Scientist: How can a small protein cover exposed aromatic side chains while also accommodating the charged groups around them? That is the problem at this site on GldH, a gliding motility lipoprotein from Bacteroidota.

The target sequence is: MRTLLLAFFLVPLLSYSQNASTNSLSANYEKLTTEWQQMHDQNGILIYVKKSDCNRPQDGIFQEMILLKIINTTQYDLTISWDLLLWYNAELWTRLPVRPENNHQIVLMGGELLEGSCDNKSGYYSALMFFSRFLNYDDKPEMTKFELININISRYEK

The starting minibinder is: MAELEALDLDALEIRDFELSEDPDGTPYVSLRFRDEEDGEERPLEFEIPDGSDFLALYIFLRSARKPEGNPEQQKFLKRLMKSFVRNAEEEEE

A model of the two together, with the target as the first chain:
């Protein structure tokens, strides 16, 4: 009877590994807030996330979007790329990860940031906003999770 | 979207819709609508433009039930489509 207790005290040091996914960001919807939260730090690139209402009241469209803010804290001009994975109603919407619109790339000069907003949808800003849910329609898909995977950071050369 | 601009969506009944892809992976929507004048069902196809603004339309259509017997969904879908047409016009400026 006493030998079983000793077996549970020999937990391998590998179980203490922190943040095993250093090139990905995973976010459950329940953890998101309306304030910028730092959710990723990779080689001096910081990624902040928030929820925001991006409404078109004149059209009767009220929708919640996820916004990203990405900061290059280094002195180097960098290319940052990633793939976006989206879950709605706990189902992965796999069509999105294999299309160009779900493979995103931006360039940030040293010390530069880009901040997603409801109002700017051009150029690199289109990569910094994606759909969460409709606020004024029942019986619709609701985001449950998203991920940025294959986050790659490389030197930007002209 | 030009095809949608030409329609008076409030005067149509959407009978069915289907999401499809071109061989290069570009998503498009096939609608069947009923012309109020002669009662015939007619098709319309249009591409969903790339970009985060149009992701909401794609997600709605992929999750939506067929429109028969669902007037709230039909009303909302029409509202979404008009909003995206209006937004595309604003970007031309």
């Amino acid at each position: 009877m006493r030998t079983l207790l000793l077996a549970f005290f020999l937990v391998p040091l590998l179980s203490y590994s922190q943040n095993a996914s250093t090139n990905s960001l995973s976010a459950n919807y329940e953890k998101l807030t309306t304030e910028w939260q730092q959710m990723h730090d990779q080689n001096g690139i910081l990624i902040y996330v928030k929820k925001s209402d991006c409404n078109r009241p004149q059209d009767g469209i009220f929708q919640e979007m996820i916004l990203l803010k990405i900061i290059n804290t280094t002195q180097y001009d960098l290319t940052i790329s990633w793939d976006l994975l989206l879950w709605y109603n706990a189902e992965l919407w796999t069509r999105l990860p294999v299309r160009p619109e779900n493979n995103h790339q931006i360039v940030l000069m040293g010390g530069e940031l880009l901040e997603g907003s409801c109002d700017n949808k051009s150029g690199y800003y289109s990569a910094l906003m994606f759909f969460s849910r409709f606020l004024n329609y029942d019986d619709k898909p609701e985001m449950t999770k998203f991920e940025l995977i294959n986050i790659n950071i490389s030197r930007y050369e002209k | 979207m030009a095809e949608l601009e030409a329609l008076d969506l409030d005067a149509l009944e959407i009978r069915d819709f289907e999401l499809s892809e071109d061989p290069d992976g570009t998503p498009y929507v096939s609608l069947r609508f009923r012309d109020e004048e002669d009662g015939e069902e007619r098709p319309l196809e249009f591409e969903i433009p790339d970009g985060s603004d149009f992701l909401a339309l794609y997600i709605f259509l992929r999750s939506a039930r067929k429109p028969e017997g669902n007037p709230e969904q039909q009303k909302f879908l029409k509202r979404l489509m008009k909003s995206f047409v209006r937004n595309a016009e604003e970007e031309e400026e």

Colleague: It meets the site mainly through its second and third helices. All structures and binding effects here are model predictions, so experiments might show something different. Each candidate is made from, and compared with, the best design so far, which we call the template.

Scientist: What does F76→M, in the binder's third helix, do?

Colleague: Predicted binding is reduced. The phenylalanine lies against the target's I61, F134 and Y137, whereas methionine keeps the aromatic partners but loses I61. A broad ring probably spans this patch better than a flexible chain, and F76 stays.

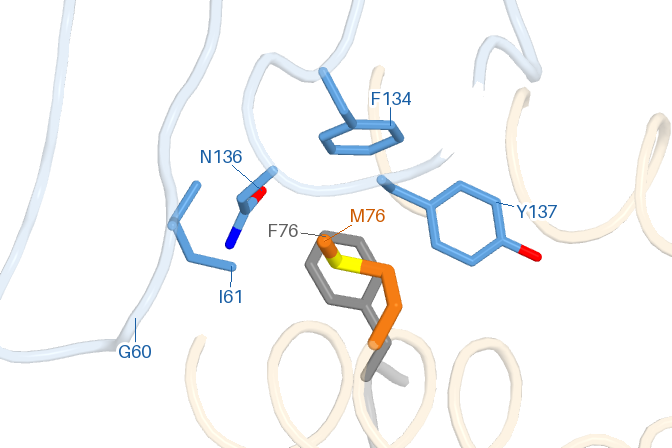
F76→M near target I61, F134 and Y137, with the old side chain gray, the new one orange and target residues blue. In every panel, a dashed line is a polar contact in that particular model; only those that persist from model to model count as bonds in the text.

Scientist: And I59→L, in the second helix?

Colleague: That candidate is expected to be a weaker binder, so it is dropped. Both isomers touch the target's Y88, W93, F131 and P141. Binder D53 stops resting against target K121, but the local contacts don't explain the loss.

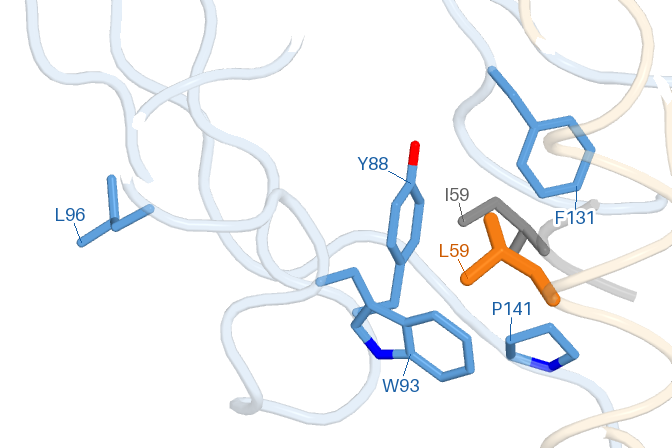
I59→L among target Y88, W93, F131 and P141.

Scientist: What about F84→V, in the third helix?

Colleague: It is a predicted gain and becomes the template. Phenylalanine only grazes target R56, and valine has no lasting target contact. Elsewhere, hydrogen bonds appear from binder R79 to the target's G60 backbone and from binder N87 to target K121. Removing bulk may let the helix settle better.

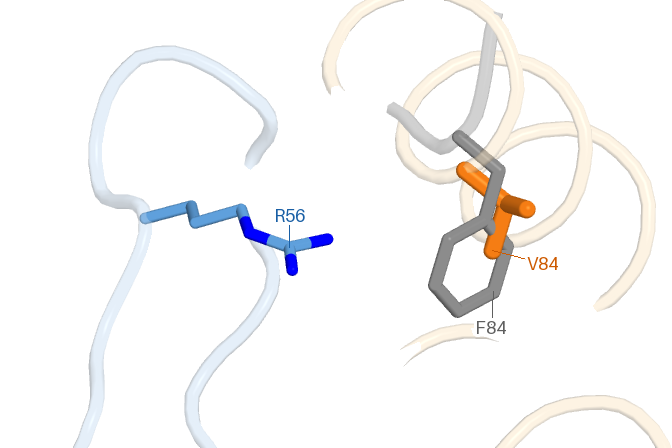
F84→V with target R56.

Scientist: Suppose we combine D53→Q in the second helix with F76→W, V84→W and N87→W in the third.

Colleague: That is far less likely to bind, by the model, and the template stands. Neutral Q53 loses the salt bridge to target K121, and W87 loses the hydrogen bond to that same lysine. W76 keeps its predecessor's partners and adds target N136, while W84 finds no steady partner. Abandoning the lysine may matter, though no mutation is isolated.

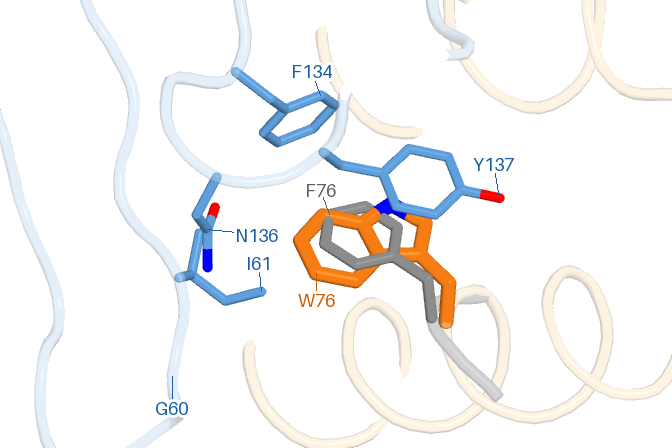
F76→W beside target I61, F134, N136 and Y137.

Scientist: How does S52→P, early in the second helix, fare?

Colleague: It is predicted to stabilize the complex, and we carry it forward. Either residue rests on target M129, so the contacts offer no explanation. Proline restricts the backbone and often suits the start of a helix, so it may help hold the binding shape.

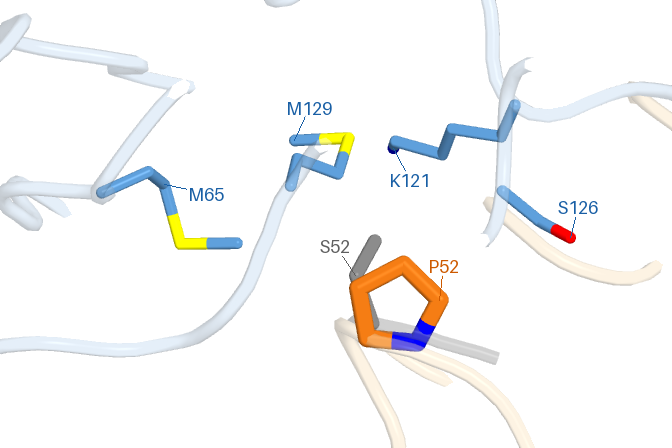
S52→P near target S126 and M129.

Scientist: What happens with R79→N, in the third helix?

Colleague: A predicted loss, so arginine stays. It stretches along the target's D59, G60 and I61 and hydrogen bonds to the G60 backbone. Asparagine merely brushes D59 and I61, presumably because it is too short.

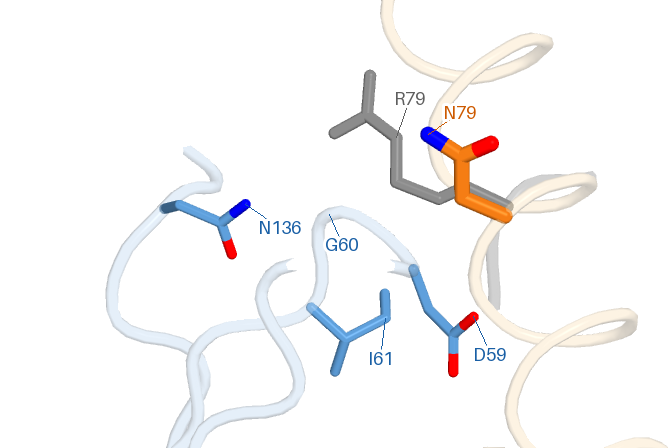
R79→N beside target D59, G60 and I61.

Scientist: And R79→N together with P52→W, L55→V and R62→I in the second helix?

Colleague: Predicted binding is greatly reduced, and none is kept. The binder shifts: position 52 moves from target M129 to I61, and 55 from target F131 to L96. I62 still touches target W93, but its hydrocarbon side chain cannot make arginine's hydrogen bond to that backbone. N79 bonds to target Y137 instead of G60. The binder's unchanged I59, S63 and F76 also lose contacts, suggesting a widely disturbed fit.

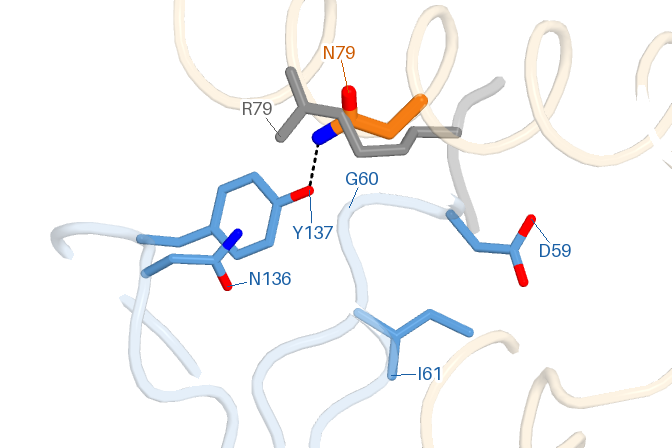
R79→N with target D59, G60, I61 and Y137.

Scientist: What about A56→G, in the second helix?

Colleague: It is predicted to destabilize the complex, so the template keeps alanine. Its methyl group sits against target F131, which glycine hardly reaches. Binder I59 also loses F131, while S63 loses target P141 and F76 loses target I61. With these neighbors, the methyl may help seat the helix.

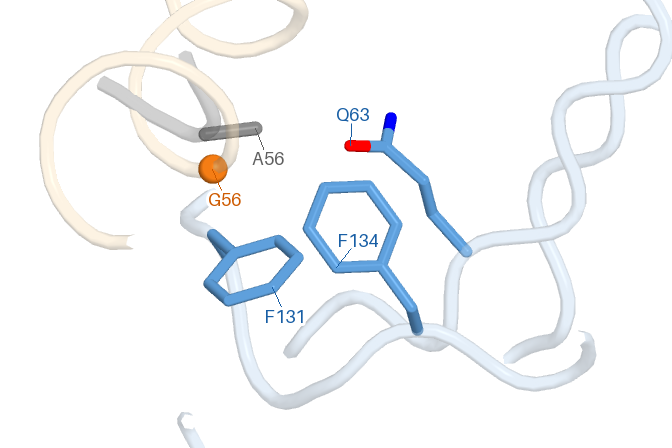
A56→G near target Q63, F131 and F134.

Scientist: Take Y58→W, I59→N, F60→Y and F76→M, across both helices.

Colleague: That is a large predicted loss, and it is set aside. The model cannot place this binder reliably, so its contacts are unknown. In the template, I59, F60 and F76 cover much of the target's aromatic patch. Burying a polar asparagine there is plausibly costly, but the effects can't be separated.

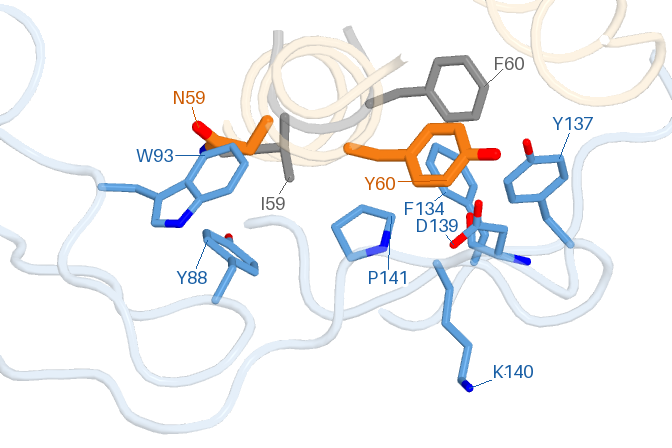
I59→N and F60→Y laid onto the template's pose, with target Y88, W93, F134 and Y137.

Scientist: What does G25→H do in the binder's second strand?

Colleague: The candidate is less likely to bind, by the model, and glycine remains. The backbone hydrogen bond to target R99 survives, so contacts don't account for it. Perhaps this backbone shape favors glycine.

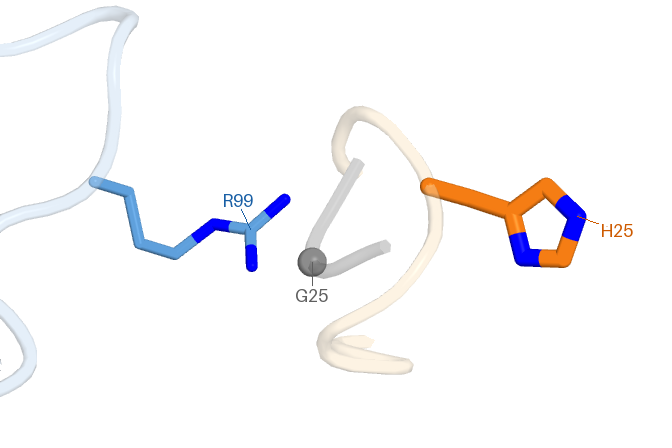
G25→H near target R99, with the old binder laid onto the new pose.

Scientist: How about E21→D in the first strand, with L55→V, R62→Y and R86→D in the helices?

Colleague: We expect a much weaker binder and keep the template. D86 replaces a salt bridge to target D59 with neighboring negative charges. Y62 loses the hydrogen bond to the target's W93 backbone, and V55 trades target F131 for W93. Position 21 has no steady contact either way. Charge repulsion is a reasonable suspect, though not an isolated one.

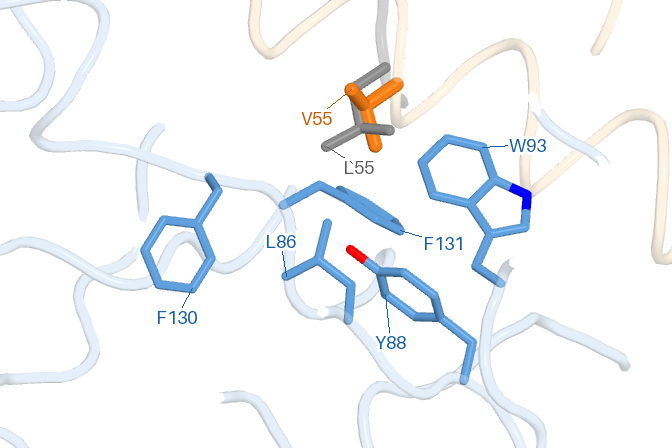
L55→V among target L86, W93 and F131.

Scientist: And G25→E in the second strand, with A56→Q, R79→H and L80→I in the helices?

Colleague: Predicted binding is sharply reduced, so these are discarded too. No trustworthy bound arrangement emerges. Glutamine might crowd target F131, and histidine might lack arginine's reach toward target G60, but those are guesses from the template's contacts.

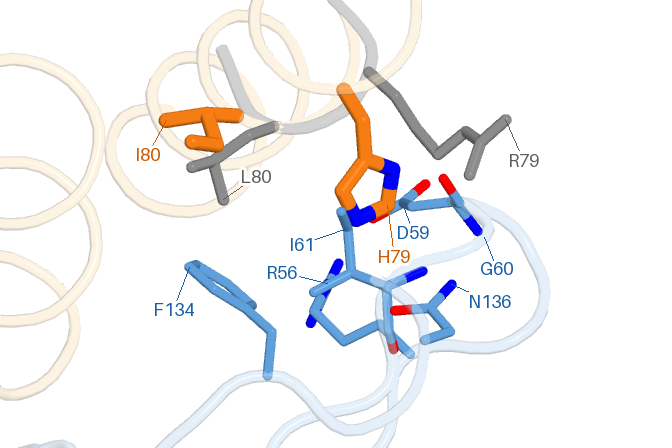
R79→H and L80→I laid onto the template's pose, with target D59, G60, I61 and F134.

Scientist: What of A56→G, Y58→K, I59→L and S63→Y, all in the second helix?

Colleague: Predicted binding is improved, and all four enter the template. Where Y58 only skims target W93, K58 lies against it and forms a salt bridge with target E101, though it also nears the positive R99. Y63 keeps target P141, gives up W93, and reaches N89 and E91, hydrogen bonding to the latter. L59 retains isoleucine's partners, and G56 makes only faint contact. Binder L19 and L55 gain target W93, while R79 loses its hold on target D59 and I61 and its hydrogen bond to G60.

A56→G and I59→L are each predicted losses alone, so the new polar contacts may outweigh them, or the helix may fit differently with all four. No single mutation can take the credit.

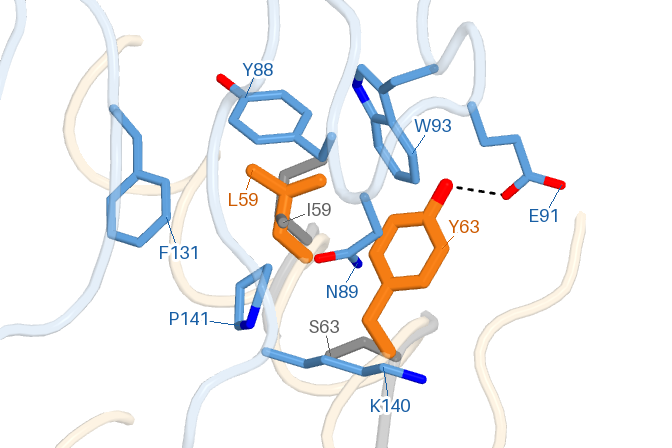
I59→L and S63→Y with target Y88, N89, E91, W93 and P141.

Scientist: What does D50→F do, in the loop before that helix?

Colleague: It is predicted to destabilize the complex, so aspartate stays. Phenylalanine removes a like charge beside target E101, but also the salt bridge to target R99. Although binder E21 picks up that arginine, L19, Y63 and K66 lose packing contacts. The aspartate's attraction apparently outweighs its repulsion.

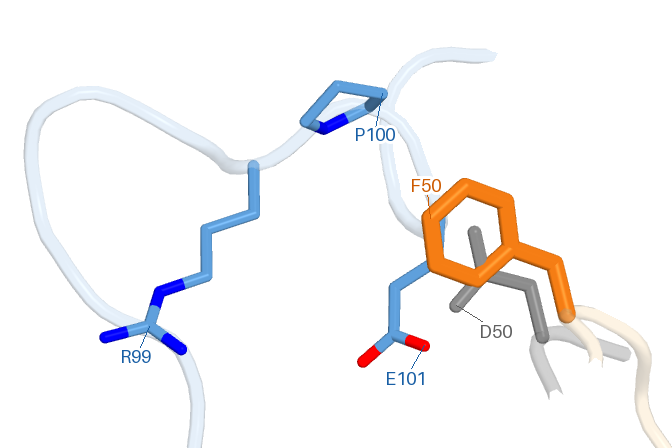
D50→F beside target R99, P100 and E101.

Scientist: And L80→I, in the third helix?

Colleague: This one is a predicted loss and is not kept. Both isomers meet target I61 and F134, but binder K66 loses target Y137 and its salt bridge to D138, and Y63 no longer nestles against target E91. Branching nearer the backbone may nudge the helix and loosen distant contacts.

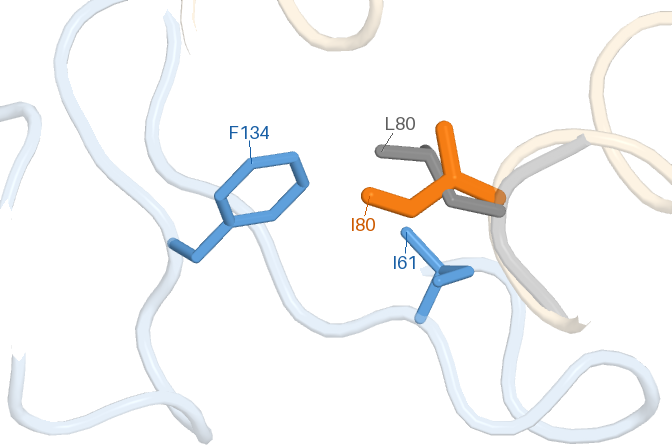
L80→I against target I61 and F134.

Scientist: Which design comes out best overall?

Colleague: The one carrying S52→P, A56→G, Y58→K, I59→L, S63→Y and F84→V. It is expected to be a far stronger binder than the start, and its interface is confidently predicted.

Its sequence is: MAELEALDLDALEIRDFELSEDPDGTPYVSLRFRDEEDGEERPLEFEIPDGPDFLGLKLFLRYARKPEGNPEQQKFLKRLMKSVVRNAEEEEE

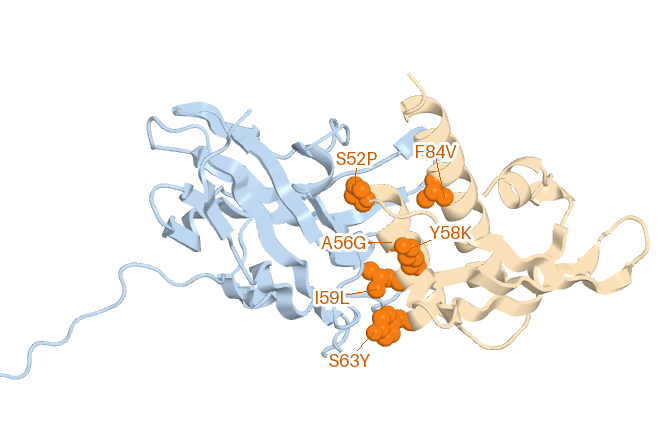
The final complex, with the target pale blue, the binder pale orange and side chains that differ from the start as orange spheres.

Scientist: So what does this target want from a binder?

Colleague: The predictions favor a nonpolar center. Binder L55 and L59 cover target W93 and F131, F60 and F76 meet target F134 and Y137, and L80 joins F76 against target I61.

Around it, they favor matched polar groups: binder D50 with target R99, D53 with target R56 and K121, N87 with that same lysine, and S83 and R86 with target D59. They also prefer proline at 52, valine over phenylalanine at 84, and glycine at 25. K58 and Y63 reach the target's acidic E101 and E91, but are supported only as a set with G56 and L59.

They argue against replacing the ring at 76 with methionine or assuming that leucine and isoleucine are interchangeable. Less certainly, because those mutations come in groups, they disfavor a polar residue at 59, an acid facing target D59, and leaving target K121 without partners.